Engineer: This site on a GAF domain-containing protein from Acidobacteriota mixes acidic and basic side chains with small nonpolar ones, across a helix and nearby loops. How does a nanobody grip such a patchwork?

The target sequence is MATPATSLAELAGACTKEGLTPLNGEKLAHLMAKQFKLQEDEVAILRIEETKLIFVYPMKLHDVGYIPVNATSSVAGRTAASKKPEVINNFAQTRHVSVFESVDLTGAHAPLGGEKHEHPIIQKLMSAPVVKDNKVAGVVQVCRKGLTGPSAGVDFTPADLQKLVSACGDIAKCF

The starting nanobody is EVQLVESGGGVVQPGGSLRLSCVASRIDLSEVDTAWYRQTPGNQRDWLATISSDGTLYYADSVKGRFTVSRDNAKNTVYLQMNSLRPEDTALYYCRDEDNDYWGQGTLVTVSS

The predicted pose of the binder on its target:
Amino acid sequence: MATPATSLAELAGACTKEGLTPLNGEKLAHLMAKQFKLQEDEVAILRIEETKLIFVYPMKLHDVGYIPVNATSSVAGRTAASKKPEVINNFAQTRHVSVFESVDLTGAHAPLGGEKHEHPIIQKLMSAPVVKDNKVAGVVQVCRKGLTGPSAGVDFTPADLQKLVSACGDIAKCF
Amino acid sequence: EVQLVESGGGVVQPGGSLRLSCVASRIDLSEVDTAWYRQTPGNQRDWLATISSDGTLYYADSVKGRFTVSRDNAKNTVYLQMNSLRPEDTALYYCRDEDNDYWGQGTLVTVSS
């Protein structure tokens, strides 16, 4: 069985007229997951609104809250503030103040102390800005989840980061 | 059991060209991202170029325009075409399966005046 190839640029072209709707955000996120050989719960797409980042994907995080744009409180926030993409292959070993980056995309919340259940958490993360007209319009994050760093898979590479930056360029017109 | 074998290294004059090959066994290079790295003594391995499974090419700024990565699926081989070689390109060159973290043993390239 074969399906027609669909590129991010083609999908973004189709969504330029409608913009970044929940359905279009989901389609973009699923294609990104496929391109990076990740699960659908290992991708996040955020849109900037003034000084805040709002989740477009996964949609169930849209109403949980927002991530402030600043250099210090979260990876997503500093990506937006700095315009600099980055790779963090030891994410679970680096603490951040933003609880949204530790939330399981299936809706589970990372425990704030005391919880004894084990479930996969973000071990490795890439974060890249979506830049439109030389301004940050959003942030895309992809991750690998696992109980441990090694069980989450291999580290993201420099080429993986270039791939994410290119993907952000391809979808910028939807923002 | 997975094995990546680099070849094609050697001695070449500045300005010359060389083509490296990476032949794989027990893994299909058309289904993974394959990359070239190089290493000089005392330094970390530097990423140079990647060909992704879908055929998209990525290059480090330091080699862009001089090096070209390609793949021959029938031969299960990835190539690095190196042009306009400089003495600073002297290094041990490795190919790597980026998805599964397998490395070859390397092939030595020496660029000498």

Analyst: It has to reconcile shape with charge. All structures and binding effects here are computed, not measured. Numbering is sequential along each chain, with no antibody scheme.

Initially, the binder's Trp47, Thr50 and Tyr58 sit around the target's Ala159. Its CDR3 residues Glu98 and Asp99 meet the target's Thr157 and Lys37, respectively.

Engineer: In CDR3, Asp101 only grazes the target's Val154. What does p.Asp101Tyr do?

Analyst: Predicted binding is much weaker than for the starting design. No reliable pose emerges, so it is only an inference that the ring is hard to accommodate.

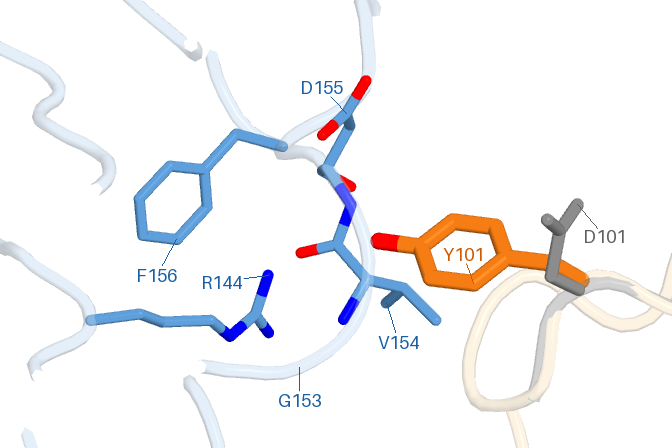
The change p.Asp101Tyr near target Val154, Asp155 and Phe156, with the old side chain gray, the new one orange and target residues blue. The close-ups each come from a single predicted structure, whose polar contacts are dashed; the text follows the consensus of the predictions, so the two can differ.

Engineer: And p.Asp101Glu, at the same lightly touching position?

Analyst: It outperforms the start in silico and becomes the current lead. Glu101 packs against the target's Val154. Its extra methylene probably supplies useful reach, despite the like charge of the target's Asp155 nearby.

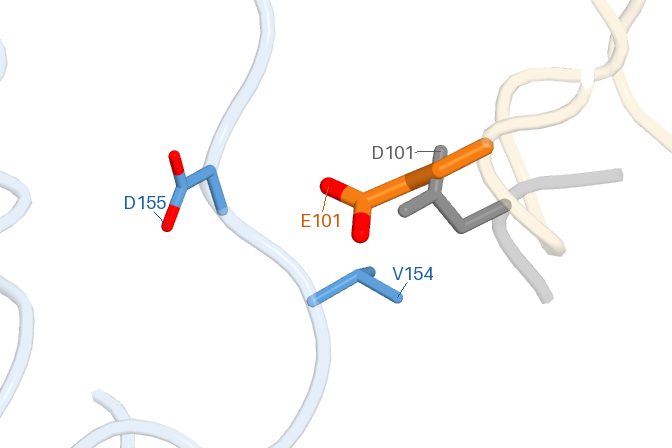
The change p.Asp101Glu beside target Val154 and Asp155.

Engineer: The binder's Glu98 rests on the target's Thr157. What about p.Glu98Ile?

Analyst: The predicted effect is strongly negative against the current lead. The complex has no dependable arrangement to inspect, but a branched hydrocarbon may be a poor substitute for an acid beside this polar residue.

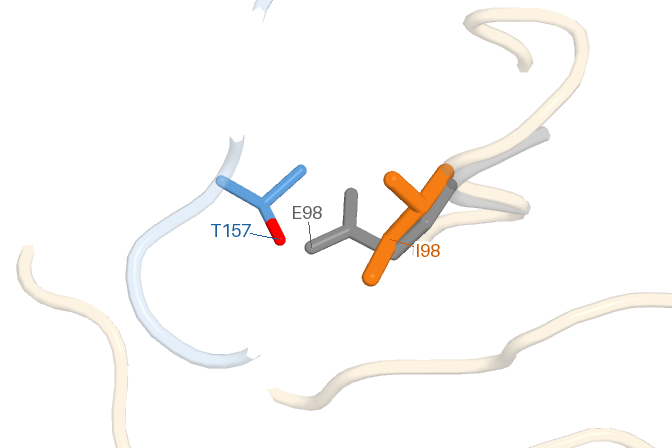
The change p.Glu98Ile beside target Thr157.

Engineer: Take p.Ser53Asp, p.Tyr59Ala and p.Glu98Asp together. In CDR2, Ser53 has no lasting contact and Tyr59 makes a backbone hydrogen bond to the target's Gln162. Glu98 still meets Thr157.

Analyst: Predicted affinity is higher, and all three changes enter the current lead. Asp53 forms a salt bridge with the target's Lys37, Ala59 keeps the backbone bond, and Asp98 still packs on Thr157. The new charge pair is a plausible contributor, but no change can be credited separately.

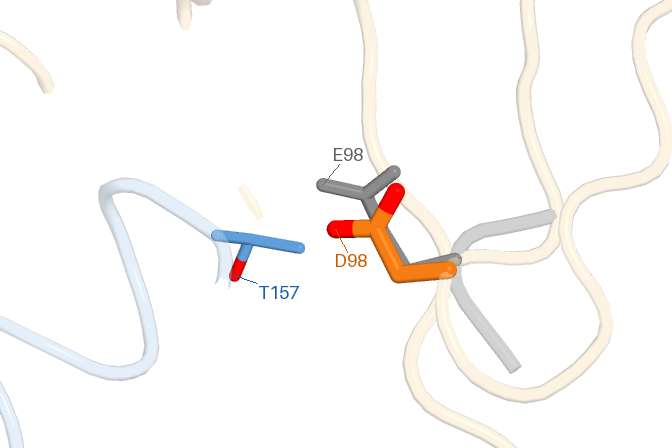
The change p.Glu98Asp beside target Thr157.

Engineer: What about p.Tyr58Leu, p.Asp98His and p.Glu101Tyr? Tyr58 covers the target's Ala159, Gln162 and Lys163, and Asp98 touches Thr157. Glu101 packs on Val154 and, in the current lead, hydrogen-bonds to the backbone of Asp155.

Analyst: This variant underperforms badly in silico, with no trustworthy pose. Tyr101 has already fared poorly alone, which makes it a suspect, but three contacting side chains change at once.

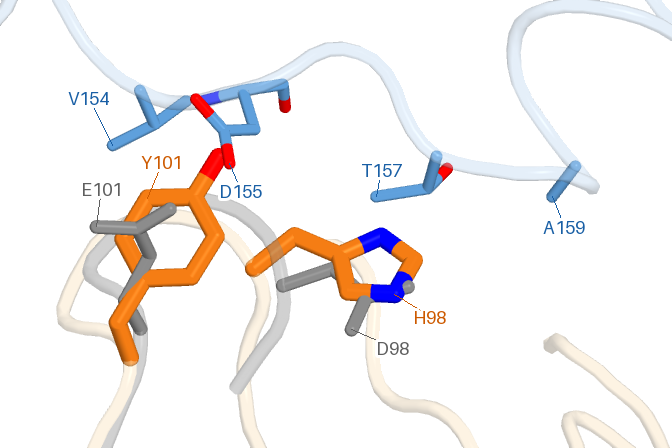
The changes p.Glu101Tyr and p.Asp98His near target Val154, Asp155, Thr157 and Ala159.

Engineer: Consider p.Thr50Leu, p.Tyr58Asp and p.Asn100Ile. Thr50 in CDR2 touches the target's Ala159, Tyr58 lies along the same helix, and Asn100 in CDR3 has no consistent partner.

Analyst: The combination is predicted to be very harmful. Its placement is uncertain. Enlarging residue 50 while removing the ring at 58 could spoil the fit around Ala159, though the individual effects are unresolved.

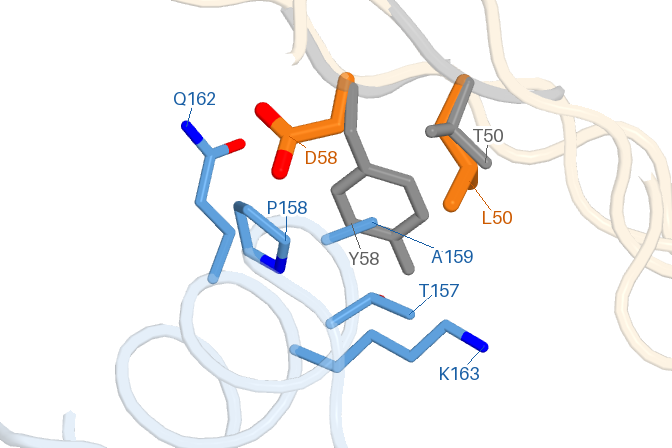
The changes p.Tyr58Asp and p.Thr50Leu near target Pro158, Ala159, Gln162 and Lys163.

Engineer: How do p.Ser52Asp, p.Tyr58Phe and p.Ala59Tyr fare? Ser52 in CDR2 just brushes the target's Lys163, Tyr58 packs on the helix, and Ala59 bonds to Gln162 through the backbone.

Analyst: Predicted binding is weaker than for the current lead. Yet Asp52 gains a salt bridge to Lys163, Phe58 keeps the same packing partners, and Tyr59 retains the backbone bond. These contacts do not explain the decline.

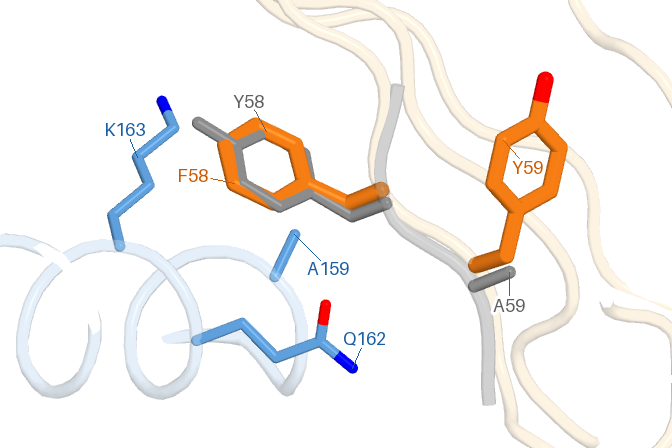
The changes p.Tyr58Phe and p.Ala59Tyr near target Ala159, Gln162 and Lys163.

Engineer: Suppose we combine p.Tyr58Ile, p.Asp98Ser and p.Glu101Asp. The existing residues contact the target's helix, Thr157, and the Val154 and Asp155 pair, respectively.

Analyst: Predicted affinity is far lower, and no convincing binding mode appears. The binder gives up a ring, a charge and some reach together, any of which might matter.

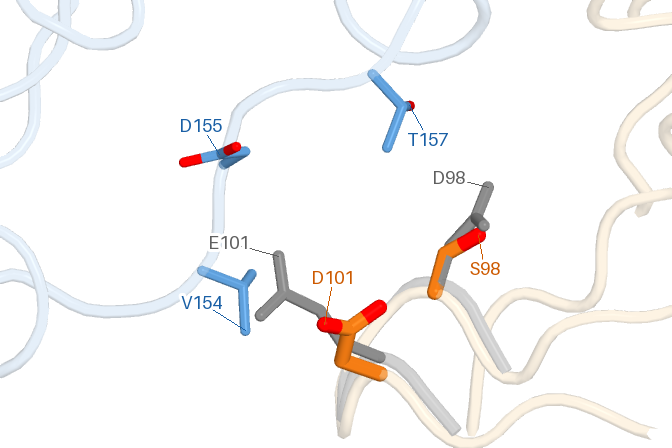
The changes p.Glu101Asp and p.Asp98Ser near target Val154, Asp155 and Thr157.

Engineer: What of p.Ser52Glu, p.Ala59Val and p.Asp98Tyr? Ser52 skims the target's Lys163, Ala59 has its backbone bond to Gln162, and Asp98 sits against Thr157.

Analyst: Together they have a large negative predicted effect, leaving the pose unsettled. This fits a preference for an acid at 98, although the two accompanying changes cloud that inference.

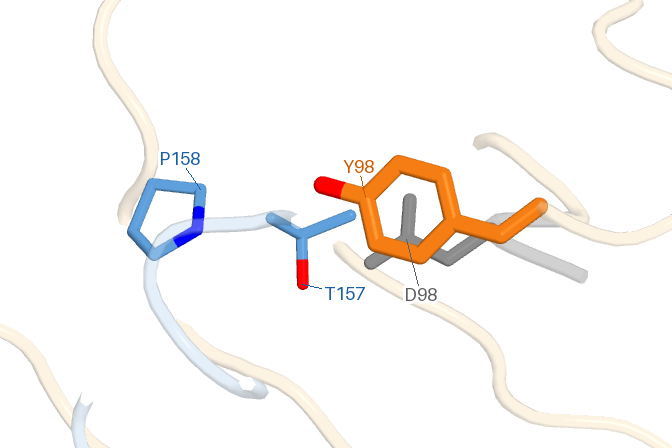
The change p.Asp98Tyr near target Thr157 and Pro158.

Engineer: And p.Ser52Tyr alone, replacing that faint contact with the target's Lys163?

Analyst: Predicted binding is much stronger, making this the current lead. Tyr52 packs on the target's Ala159 and Lys163. It also hydrogen-bonds to Asp160 and to the backbone of Ala159 and Asp160. Tyrosine seems suited to this spot because its ring can cover nonpolar atoms while its hydroxyl reaches polar ones.

The gain comes despite two lost salt bridges, from binder Asp33 to target Lys163 and from binder Asp99 to target Lys37.

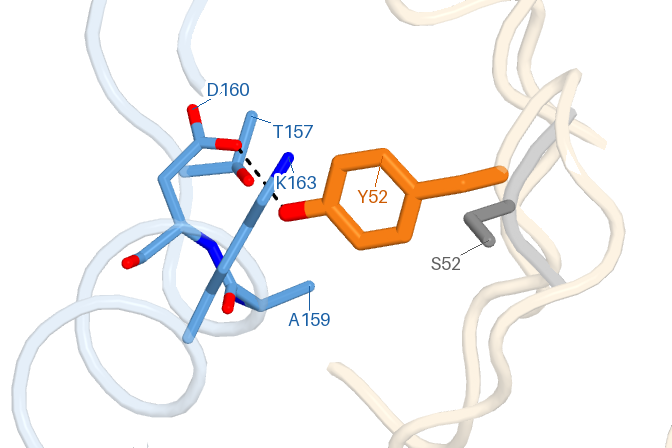
The change p.Ser52Tyr among target Thr157, Ala159, Asp160 and Lys163.

Engineer: With Tyr52 present, what does p.Glu101Asp do? Glu101 still packs on the target's Val154 and bonds to the Asp155 backbone.

Analyst: The variant underperforms the current lead in silico. Asp101 hardly reaches Val154 and loses the hydrogen bond, while the binder's Asp33 and Asp99 gain salt bridges to the target's Lys37. Both acids carry the same charge, so length probably makes the difference at 101.

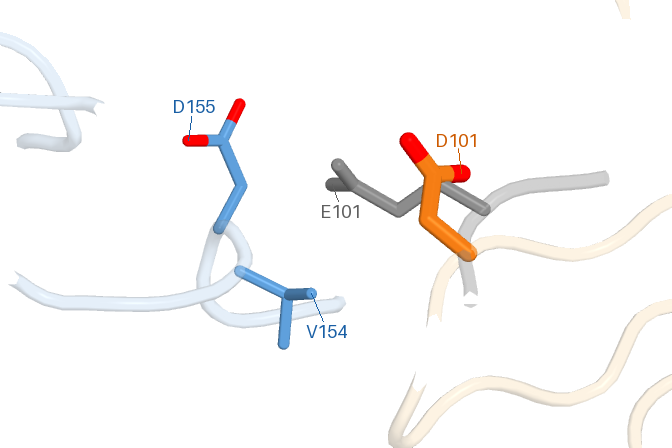
The change p.Glu101Asp beside target Val154 and Asp155.

Engineer: How about p.Glu101Tyr, starting from those same contacts with the target's Val154 and Asp155?

Analyst: It is predicted to be highly harmful, and no credible pose results. Tyrosine at 101 fares poorly with or without Tyr52, suggesting that this loop suits a slender acid better than a bulky ring.

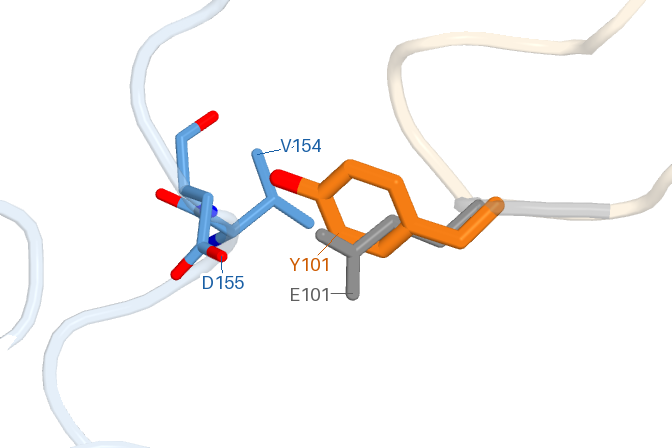
The change p.Glu101Tyr beside target Val154 and Asp155.

Engineer: In the current lead, Tyr58 packs on the target's Gln162 and Lys163. What happens with p.Tyr58Pro?

Analyst: Predicted affinity drops far lower. Pro58 touches Ala159 and Gln162 but no longer Lys163, and the binder's Asp33 and Asp99 again pair with the target's Lys37. Proline offers less surface and constrains the backbone, either of which could outweigh those salt bridges.

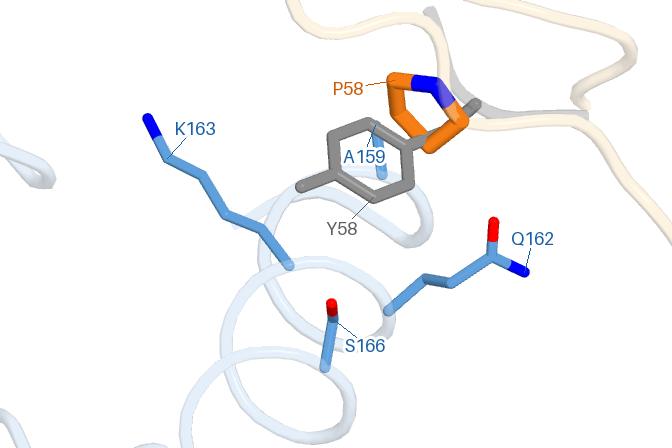
The change p.Tyr58Pro near target Ala159, Gln162, Lys163 and Ser166.

Engineer: Glu101 touches the target's Val154 and the Asp155 backbone, close to that residue's negative charge. What does p.Glu101Arg give?

Analyst: Much weaker predicted binding. Arg101 still packs on Val154, but loses the backbone bond and lies near the target's positive Lys124. Reversing the charge apparently trades one repulsion for another while sacrificing a hydrogen bond.

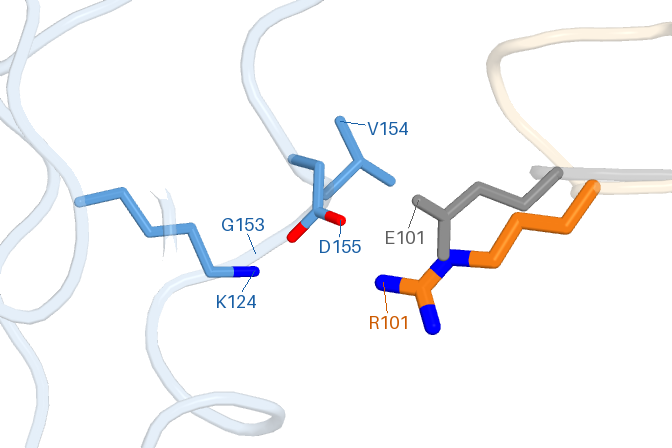
The change p.Glu101Arg near target Lys124, Val154 and Asp155.

Engineer: What about p.Tyr52Ala, where the tyrosine contacts the target's Ala159, Asp160 and Lys163?

Analyst: The predicted effect is negative and large. Ala52 holds no persistent contact with the target. As with serine, the side chain seems too short to provide tyrosine's packing and hydrogen bonds.

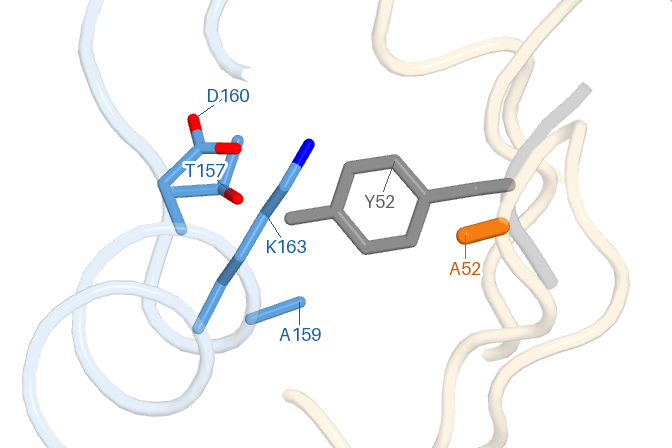
The change p.Tyr52Ala near target Thr157, Ala159, Asp160 and Lys163.

Engineer: And p.Tyr58Leu by itself, replacing the ring against the target's Gln162 and Lys163?

Analyst: It underperforms the current lead by a wide margin in silico and has no well-defined pose. Hydrophobicity alone appears insufficient, and a broad, flat ring may fit these long side chains better.

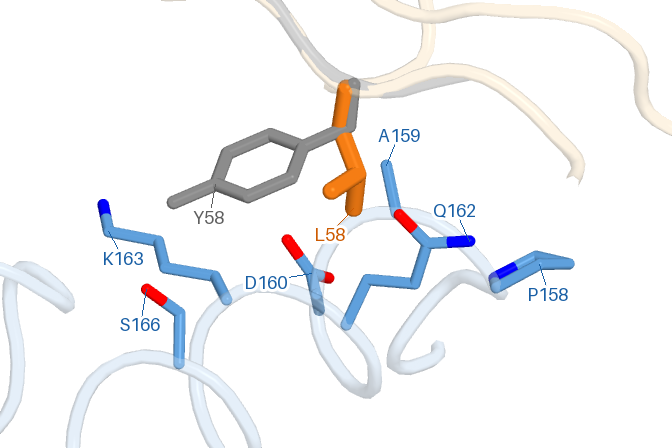
The change p.Tyr58Leu near target Ala159, Gln162 and Lys163.

Engineer: Which design comes out best overall?

Analyst: The one carrying p.Ser52Tyr, p.Ser53Asp, p.Tyr59Ala, p.Glu98Asp and p.Asp101Glu. Its predicted binding is much stronger than the start's, and its interface is modelled with confidence.

Its sequence is EVQLVESGGGVVQPGGSLRLSCVASRIDLSEVDTAWYRQTPGNQRDWLATIYDDGTLYAADSVKGRFTVSRDNAKNTVYLQMNSLRPEDTALYYCRDDDNEYWGQGTLVTVSS

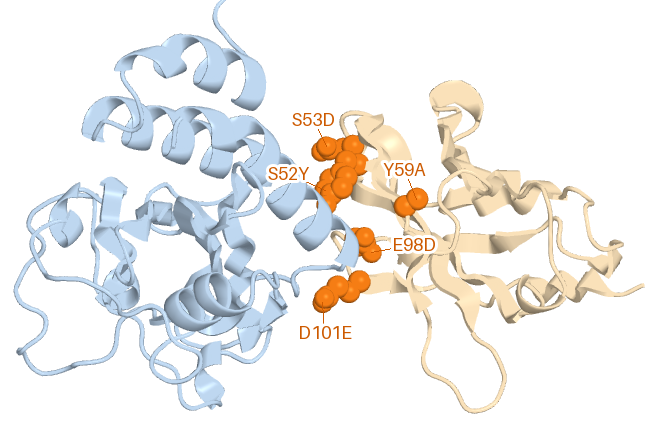
The whole final complex, with the target pale blue, the binder pale orange and side chains that differ from the start as orange spheres.

Engineer: So what does this target want from a binder?

Analyst: The predictions favor tyrosines along its helix. Binder Tyr52 combines packing with hydrogen bonds around Ala159, Asp160 and Lys163, while Tyr58 covers Gln162 and Lys163. Framework Trp47 packs on Pro158, Ala159 and Gln162, and Thr50 on Ala159, though neither is varied alone. Position 59 bonds through its backbone, which alanine can do.

At the target's loops, the predictions favor acids on the binder. Glu101 has the reach for Val154 and the Asp155 backbone, and Asp or Glu at 98 meets Thr157. Asp53 pairs with Lys37, although its separate benefit is unknown.

They disfavor alanine or serine at 52, leucine or proline at 58, isoleucine at 98, and tyrosine, arginine or the shorter aspartate at 101. They also argue against trading close packing and hydrogen bonds for extra salt bridges, since several variants gain a charge pair yet have lower predicted affinity.